# Designing a minibinder against a DUF306 domain-containing protein

The target was a DUF306 domain-containing protein from Bacteroidota.

Target sequence: MKQRNNYLLLVLTIILFASCTNKETRTIAGNWEVLTVNDLSSFEYPADFFINLETMKIVGFSGCNRFFGSIKTLDNSLVFDKMGGTRKACPDMTSENLFLMAMQEVKSFSFNNENLQLLNENNEVLITLKSIAEEEEEE

Starting binder: SDEMMEKVMQMFQQMQNMGPEEQNQMFQKIMRMMSEDGDFDAERYGYDDDDDYYQYYFYDPEKGQRYYLPAPQ

Co-folded model of the target and the binder:
């Protein structure tokens, strides 16, 4: 009698573990707009970029200038590797410089609800991003 | 792959011997190579500036190499 109750509890526990396969299939691929860089949250020209995980490339707009780069990612690790772009001067370069400096410190990412967070080596948030609508182009 | 980024580095080195119009054309070609299925052209992001102060950079953190065009004084 008592063994049957323990057996039922073990079966329920196993079913609960099997039911915990909730798949978070969110991806860092696609189009992203910068919401924050460290403590800065107000931008006249927010940075935005596109991540292509098939080629491991990033292209975008850093506020004043265009930029491109390569990425390395495994699981939740993310590093922006080689980067290049234009260096045109604009009246306010502060937000672009902060963005580009923060990008060089990114070591990982996490999702917070619908936002993507890029983190430094101490798991502190450097950049917060929102997804923007993707365009599916017929080839 | 790293092969594409090596080509990009060579294109930056070639740009050192180009005038401003050719540099702009080469940079646009690089951006198209990097955005194979993206739509990041200069017209969409507001780049129509023929500014004489137009400059470019390329940074390779693994090799500790930085390229500036034009080169710093």
């Amino acid at each position: 009698m008592k063994q049957r109750n323990n057996y039922l509890l073990l079966v329920l526990t196993i079913i609960l573990f099997a039911s915990c396969t909730n798949k978070e299939t969110r991806t860092i691929a696609g189009n992203w707009e910068v919401l924050t860089v460290n403590d800065l949250s107000s931008f006249e020209y927010p940075a935005d970029f596109f991540i292509n995980l098939e080629t491991m490339k990033i292209v975008g707009f850093s506020g004043c200038n265009r930029f491109f780069g390569s990425i390395k990612t495994l699981d939740n690790s993310l590093v922006f590797d080689k980067m290049g772009g234009t260096r045109k001067a604009c009246p306010d370069m502060t937000s672009e410089n902060l963005f580009l400096m923060a990008m060089q410190e990114v070591k990982s990412f996490s999702f917070n609800n619908e936002n993507l967070q890029l983190l430094n080596e101490n798991n502190e948030v450097l950049i917060t991003l929102k997804s923007i609508a993707e365009e599916e182009e017929e080839e | 792959s790293d092969e594409m980024m090596e080509k990009v580095m060579q294109m930056f080195q070639q740009m050192q011997n180009m005038g401003p119009e050719e540099q702009n054309q080469m940079f646009q070609k690089i951006m198209r190579m990097m955005s194979e299925d993206g739509d990041f052209d200069a017209e969409r992001y507001g780049y129509d500036d023929d500014d004489d102060y137009y400059q470019y950079y390329f940074y390779d953190p693994e090799k500790g190499q930085r390229y500036y065009l034009p080169a710093p004084q």

However plausible, all structures and binding effects described here were predicted, not measured.

## 1. E36G

E36G seemed to help predicted binding. The binder's loop residue Glu36 had only grazed target Thr55, and glycine merely brushed target Asn52. Farther along the binder, Tyr53 gained contact with target Thr86 and Lys88, and Tyr54 formed a backbone hydrogen bond with target Arg87, although some contacts elsewhere were lost. A more flexible loop may have let the binder settle differently. This mutant became the parent sequence.

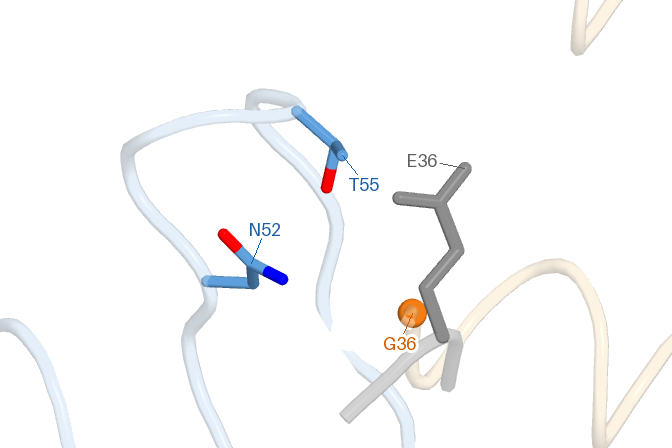
E36G near target Asn52 and Thr55, with the old side chain gray, the new one orange and target residues blue. Each close-up shows one of several predicted models, with close polar atoms joined by dashes; the text follows the consensus of the predictions, so the two can differ.

## 2. D39K+E43D

D39K+E43D, in a binder loop, had a neutral influence on predicted binding. Lys39 rested against target Phe50 as Asp39 had, suggesting that this contact tolerated either charge. Neither glutamate nor aspartate at binder position 43 touched the target consistently. The parent sequence was retained.

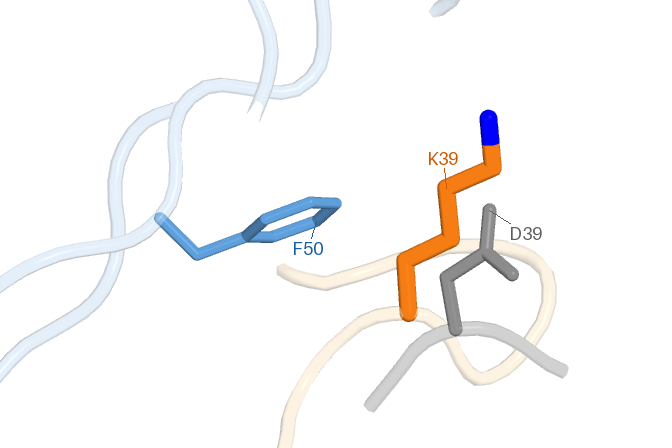
D39K beside target Phe50.

## 3. M34L+Y47V

Consider M34L+Y47V: relative to the parent sequence, predicted affinity was raised. In the binder's second helix, Leu34 kept methionine's contacts with target Lys57 and Phe68 and added a backbone hydrogen bond to target Thr55. In the loop, Val47 met target Arg66, whereas Tyr47 had found no lasting partner. Compact hydrophobic side chains may suit these surfaces, but neither change was tested alone. Both were carried forward.

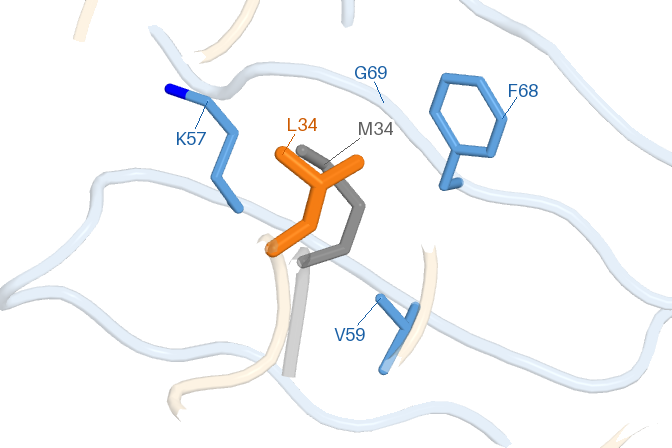
M34L among target Lys57, Val59, Phe68 and Gly69.

## 4. D2E+R44W+Y45M

With D2E+R44W+Y45M, the predicted association deteriorated sharply, and the binder could no longer be placed reliably. In the parent sequence, binder Asp2 and Arg44 formed salt bridges with target Lys82 and Asp48, respectively. Binder Tyr45 lay against target Phe49, Phe50 and Phe61 and hydrogen-bonded to target Asn31, Asp48 and the Phe49 backbone. Glutamate preserved the first charge, so losing the arginine's charge and the tyrosine's ring and hydroxyl seemed the likelier cause. The mutant was discarded.

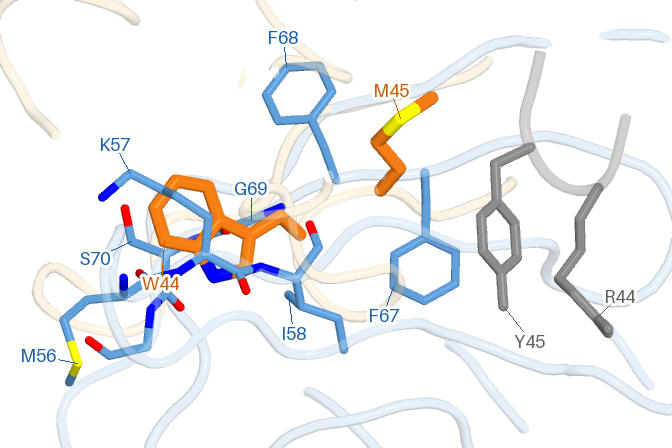
Y45M and R44W overlaid on the parent's pose, with target residues including Lys57, Phe67 and Phe68.

## 5. Y45I+G46K

The Y45I+G46K mutant was predicted to be a much weaker binder than the parent sequence, with no dependable placement. Isoleucine is hydrophobic but offers neither tyrosine's flat ring nor its hydroxyl. Binder Gly46 had made a backbone hydrogen bond to target Arg66, and lysine might have restricted the loop while bringing like charges together. Neither change was kept.

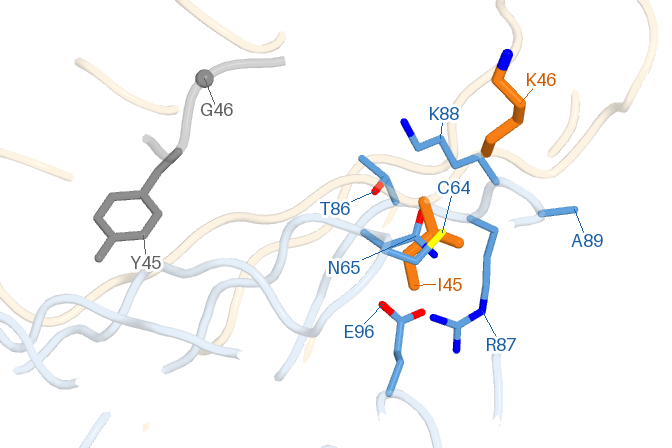
Y45I and G46K overlaid on the parent's pose, with target residues including Asn65, Arg87 and Lys88.

## 6. E43D+F58R

Judged against the parent sequence, the E43D+F58R mutant's predicted hold was far looser, and its position uncertain. Binder Glu43 had only skimmed the target's acidic tail, and E43D had been tolerated in mutant 2. Suspicion therefore fell on the binder's first strand, where Phe58 had leaned on target Phe68 and Lys82. Arginine would put a positive charge beside that lysine and remove an aromatic partner for the phenylalanine. The parent sequence stayed.

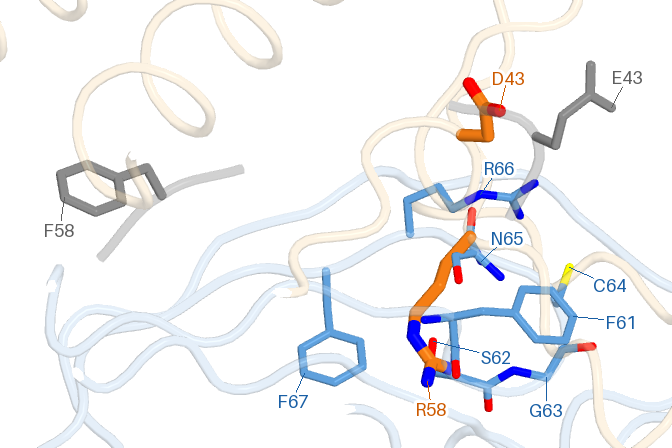
F58R and E43D overlaid on the parent's pose, with target residues including Phe61, Arg66 and Phe67.

## 7. R44F+Q55M

R44F+Q55M seemed to hurt predicted binding badly, leaving no trustworthy complex. Phenylalanine could not replace binder Arg44's salt bridge to target Asp48. Binder Gln55 had lain against target Arg87 and paired with its backbone, which methionine could in principle also do. The lost charge was thus a plausible, unproven cause. Both changes were dropped.

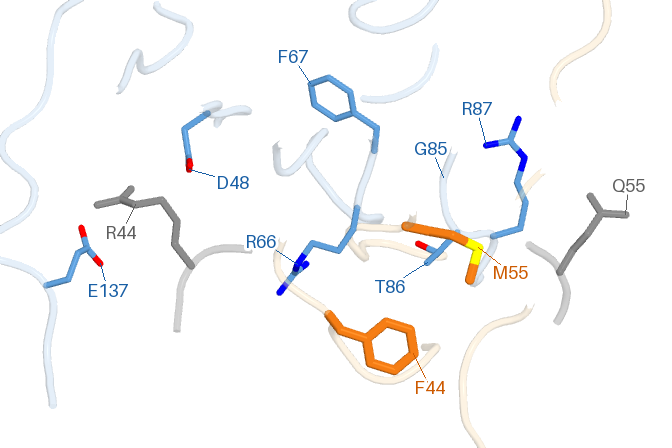
R44F and Q55M overlaid on the parent's pose, with target residues including Asp48, Thr86 and Arg87.

## 8. I30M+S35N+R44M

I30M+S35N+R44M strongly disfavored binding in the prediction, and no clear arrangement emerged. In the binder's second helix, Ile30 had touched target Phe68, while Ser35 had contacted target Val59 and made a backbone hydrogen bond to target Asn52. Reshaping these side chains may have disturbed the fit, and Met44 again removed the charge facing target Asp48. The mutant was set aside.

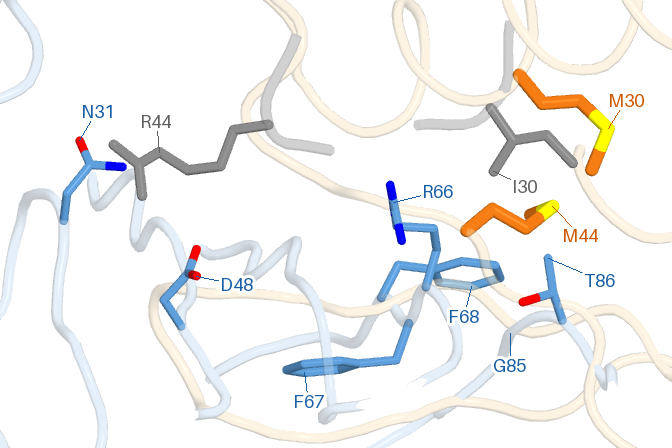
R44M and I30M overlaid on the parent's pose, with target residues including Asp48, Arg66 and Phe68.

## 9. D51T+Y57E

Consider D51T+Y57E: predicted affinity was lower than that of the parent sequence. Binder Thr51 lost aspartate's salt bridge to target Lys88. On the binder's strand, Tyr57 had covered target Gly84 through Arg87. Glu57 kept the backbone bond to Gly85 and gained a salt bridge to Arg87, but of that stretch it rested only on the arginine. The new ion pair apparently could not repay the combined losses, and the parent sequence remained.

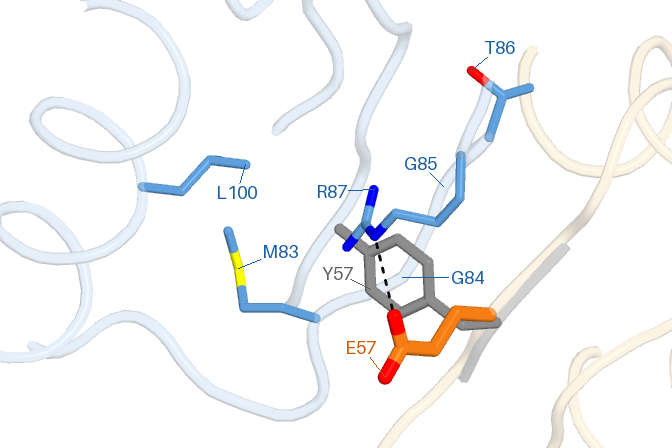
Y57E beside target Met83 through Arg87 and Leu100.

## 10. Y54W

With Y54W, the predicted association deteriorated. Binder Tyr54 had touched target Arg87 and Lys88 and made a backbone hydrogen bond with Arg87. Tryptophan contacted Thr86 and Lys88 instead and lost that bond, while binder Val47 left target Arg66. The larger ring probably disturbed the strand pairing, so tyrosine was retained.

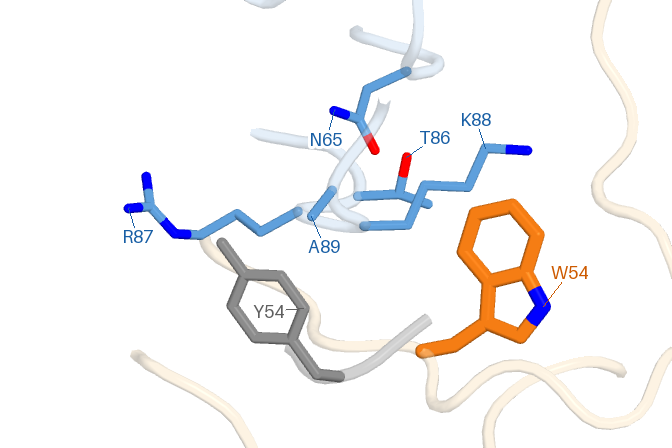
Y54W near target Thr86, Arg87 and Lys88.

## 11. Y45Q+Y57V

The Y45Q+Y57V mutant was predicted to be a far weaker binder than the parent sequence and could not be positioned with confidence. Glutamine can hydrogen-bond but lacks the ring that binder Tyr45 laid against the target's phenylalanines. Valine suits a strand but is probably too short to cover target Gly84 through Arg87 as binder Tyr57 had. Neither change was adopted.

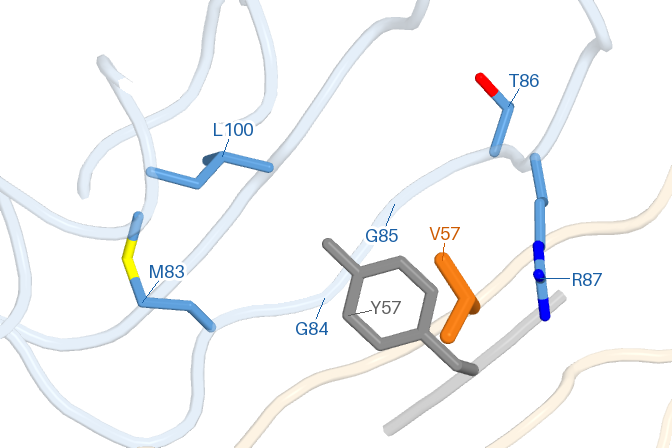
Y57V beside target Met83 through Arg87 and Leu100.

## 12. F27S+P61Y+E62N

Judged against the parent sequence, the F27S+P61Y+E62N mutant's predicted grip was much looser, with no reliable binding geometry. Binder Phe27 had reached from the second helix to target Phe68, Gly85 and Thr86, a span serine could hardly fill. Binder Pro61 and Glu62 had both touched target Lys82, the glutamate through a salt bridge. Lost bulk, loop rigidity or charge could each have contributed. The mutant was rejected.

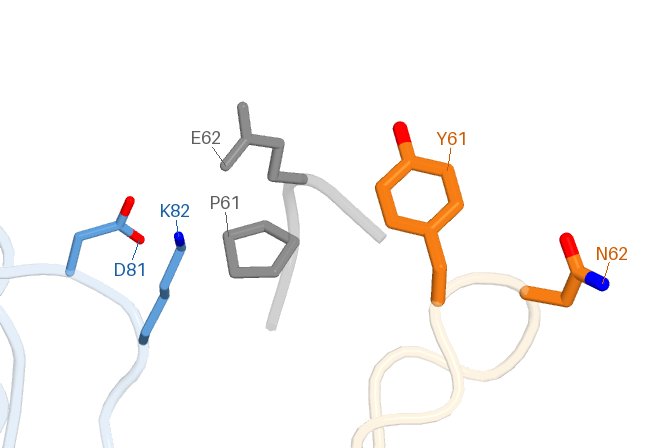
P61Y and E62N overlaid on the parent's pose, with target Asp81 and Lys82.

## 13. E43S+Y53F

E43S+Y53F seemed to hurt predicted binding. Binder Ser43 gave up only glutamate's faint contact with the target's tail. Binder Tyr53 had rested on target Thr86 and Lys88, whereas phenylalanine merely grazed Arg87 and Lys88. The hydroxyl may have helped seat the ring on this polar surface, although Y53F was not tested alone. The parent sequence was kept.

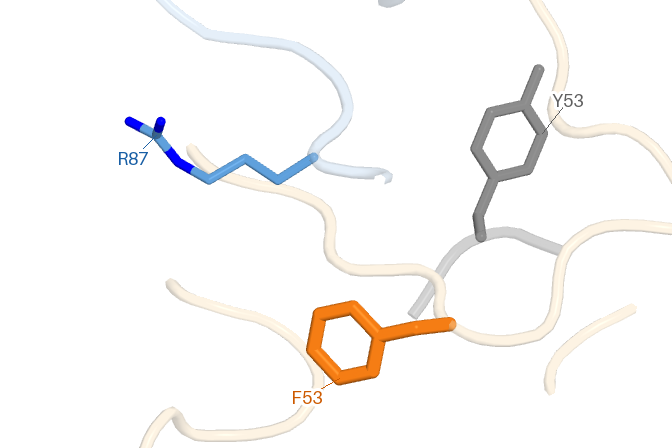
Y53F near target Arg87, with the old binder overlaid on the new pose.

## 14. L34E+Y45H

L34E+Y45H heavily disfavored predicted binding, and the binder's placement became doubtful. Glutamate at binder position 34 might have paired with target Lys57, but would also have put a charge against target Phe68. Histidine kept a ring at binder position 45, yet probably lacked tyrosine's reach to target Asn31 and Asp48. Both changes were abandoned.

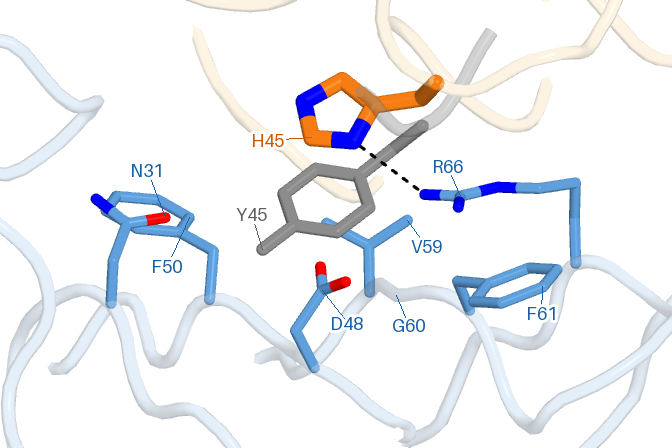
Y45H among target residues including Asn31, Asp48, Phe50 and Phe61.

## 15. D39K+E43D+D49P

Consider D39K+E43D+D49P: relative to the parent sequence, predicted affinity was raised. Binder Lys39 stayed against target Phe50 but lost aspartate's hydrogen bond to target Asn52. Neither Asp43 nor Pro49 engaged the target steadily, though binder Asp51 gained further contact with target Lys88. These contacts did little to explain the gain. Proline may have stiffened the loop, but the neutral result for D39K+E43D came from an earlier parent, so D49P was not isolated. This mutant became the parent sequence.

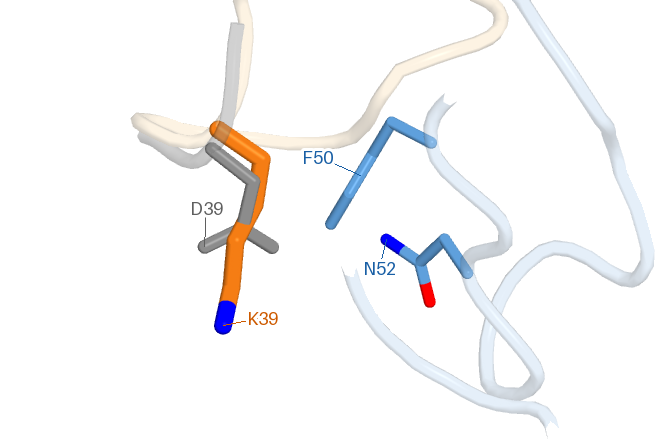
D39K near target Phe50 and Asn52.

## 16. M5A+R44K+D60R

With M5A+R44K+D60R, the predicted association deteriorated severely, and no convincing complex remained. In the binder's first helix, Met5 had spanned target Lys57, Phe68, Ser70 and Lys82, well beyond alanine's reach. Replacing binder Asp60 with arginine would bring a like charge to target Lys82. Binder Lys44 preserved the charge facing target Asp48, though not arginine's shape. The causes could not be separated, and the parent sequence stood.

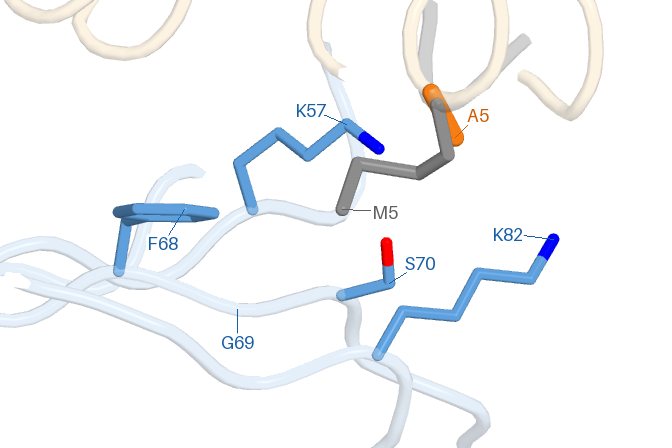
M5A among target Lys57, Phe68, Gly69, Ser70 and Lys82.

## The resulting design

Mutant 15 was the best overall. It carried M34L+E36G+D39K+E43D+Y47V+D49P, had a confidently modelled interface and was predicted to bind far better than the starting design.

Final binder: SDEMMEKVMQMFQQMQNMGPEEQNQMFQKIMRMLSGDGKFDADRYGVDPDDDYYQYYFYDPEKGQRYYLPAPQ

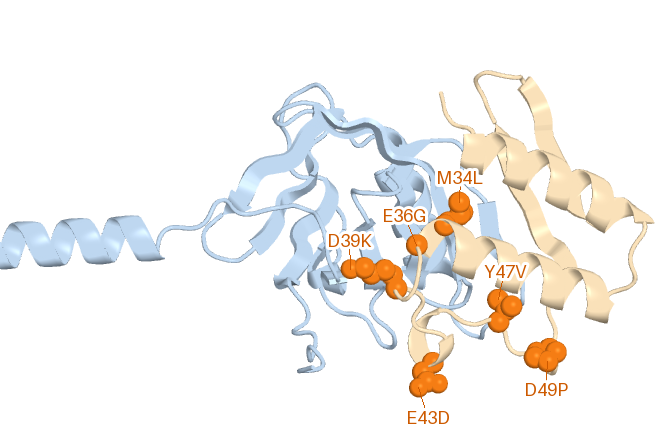
The final complex, with the target pale blue, the binder pale orange and side chains that differ from the start as orange spheres.

## What the predictions favored

The predictions favored a hydrophobic cluster around target Phe68, supplied by binder Met5, Val8, Phe12, Phe27, Ile30, Met31, Leu34 and Phe58. They also favored a binder strand pairing with the backbone of target Met83, Gly85 and Arg87, with tyrosines at binder positions 53, 54 and 57 covering that region.

In the binder's loop, the preferred residues were Tyr45, offering both ring and hydroxyl to the target patch around Asp48, Phe50 and Phe61, and Arg44, facing target Asp48. Every mutant altering either fared far worse, though always alongside other changes. Binder Gly46 and Val47 met target Arg66, while acidic residues at binder positions 2, 51 and 62 complemented the target's lysines, notably Lys82 and Lys88.

The predictions argued against shrinking or charging the cluster around target Phe68, placing positive charge beside target Lys82, or replacing those tyrosines, even with other aromatics. Gains came instead with compact hydrophobic residues at binder positions 34 and 47 and with loop changes that left the main contacts intact.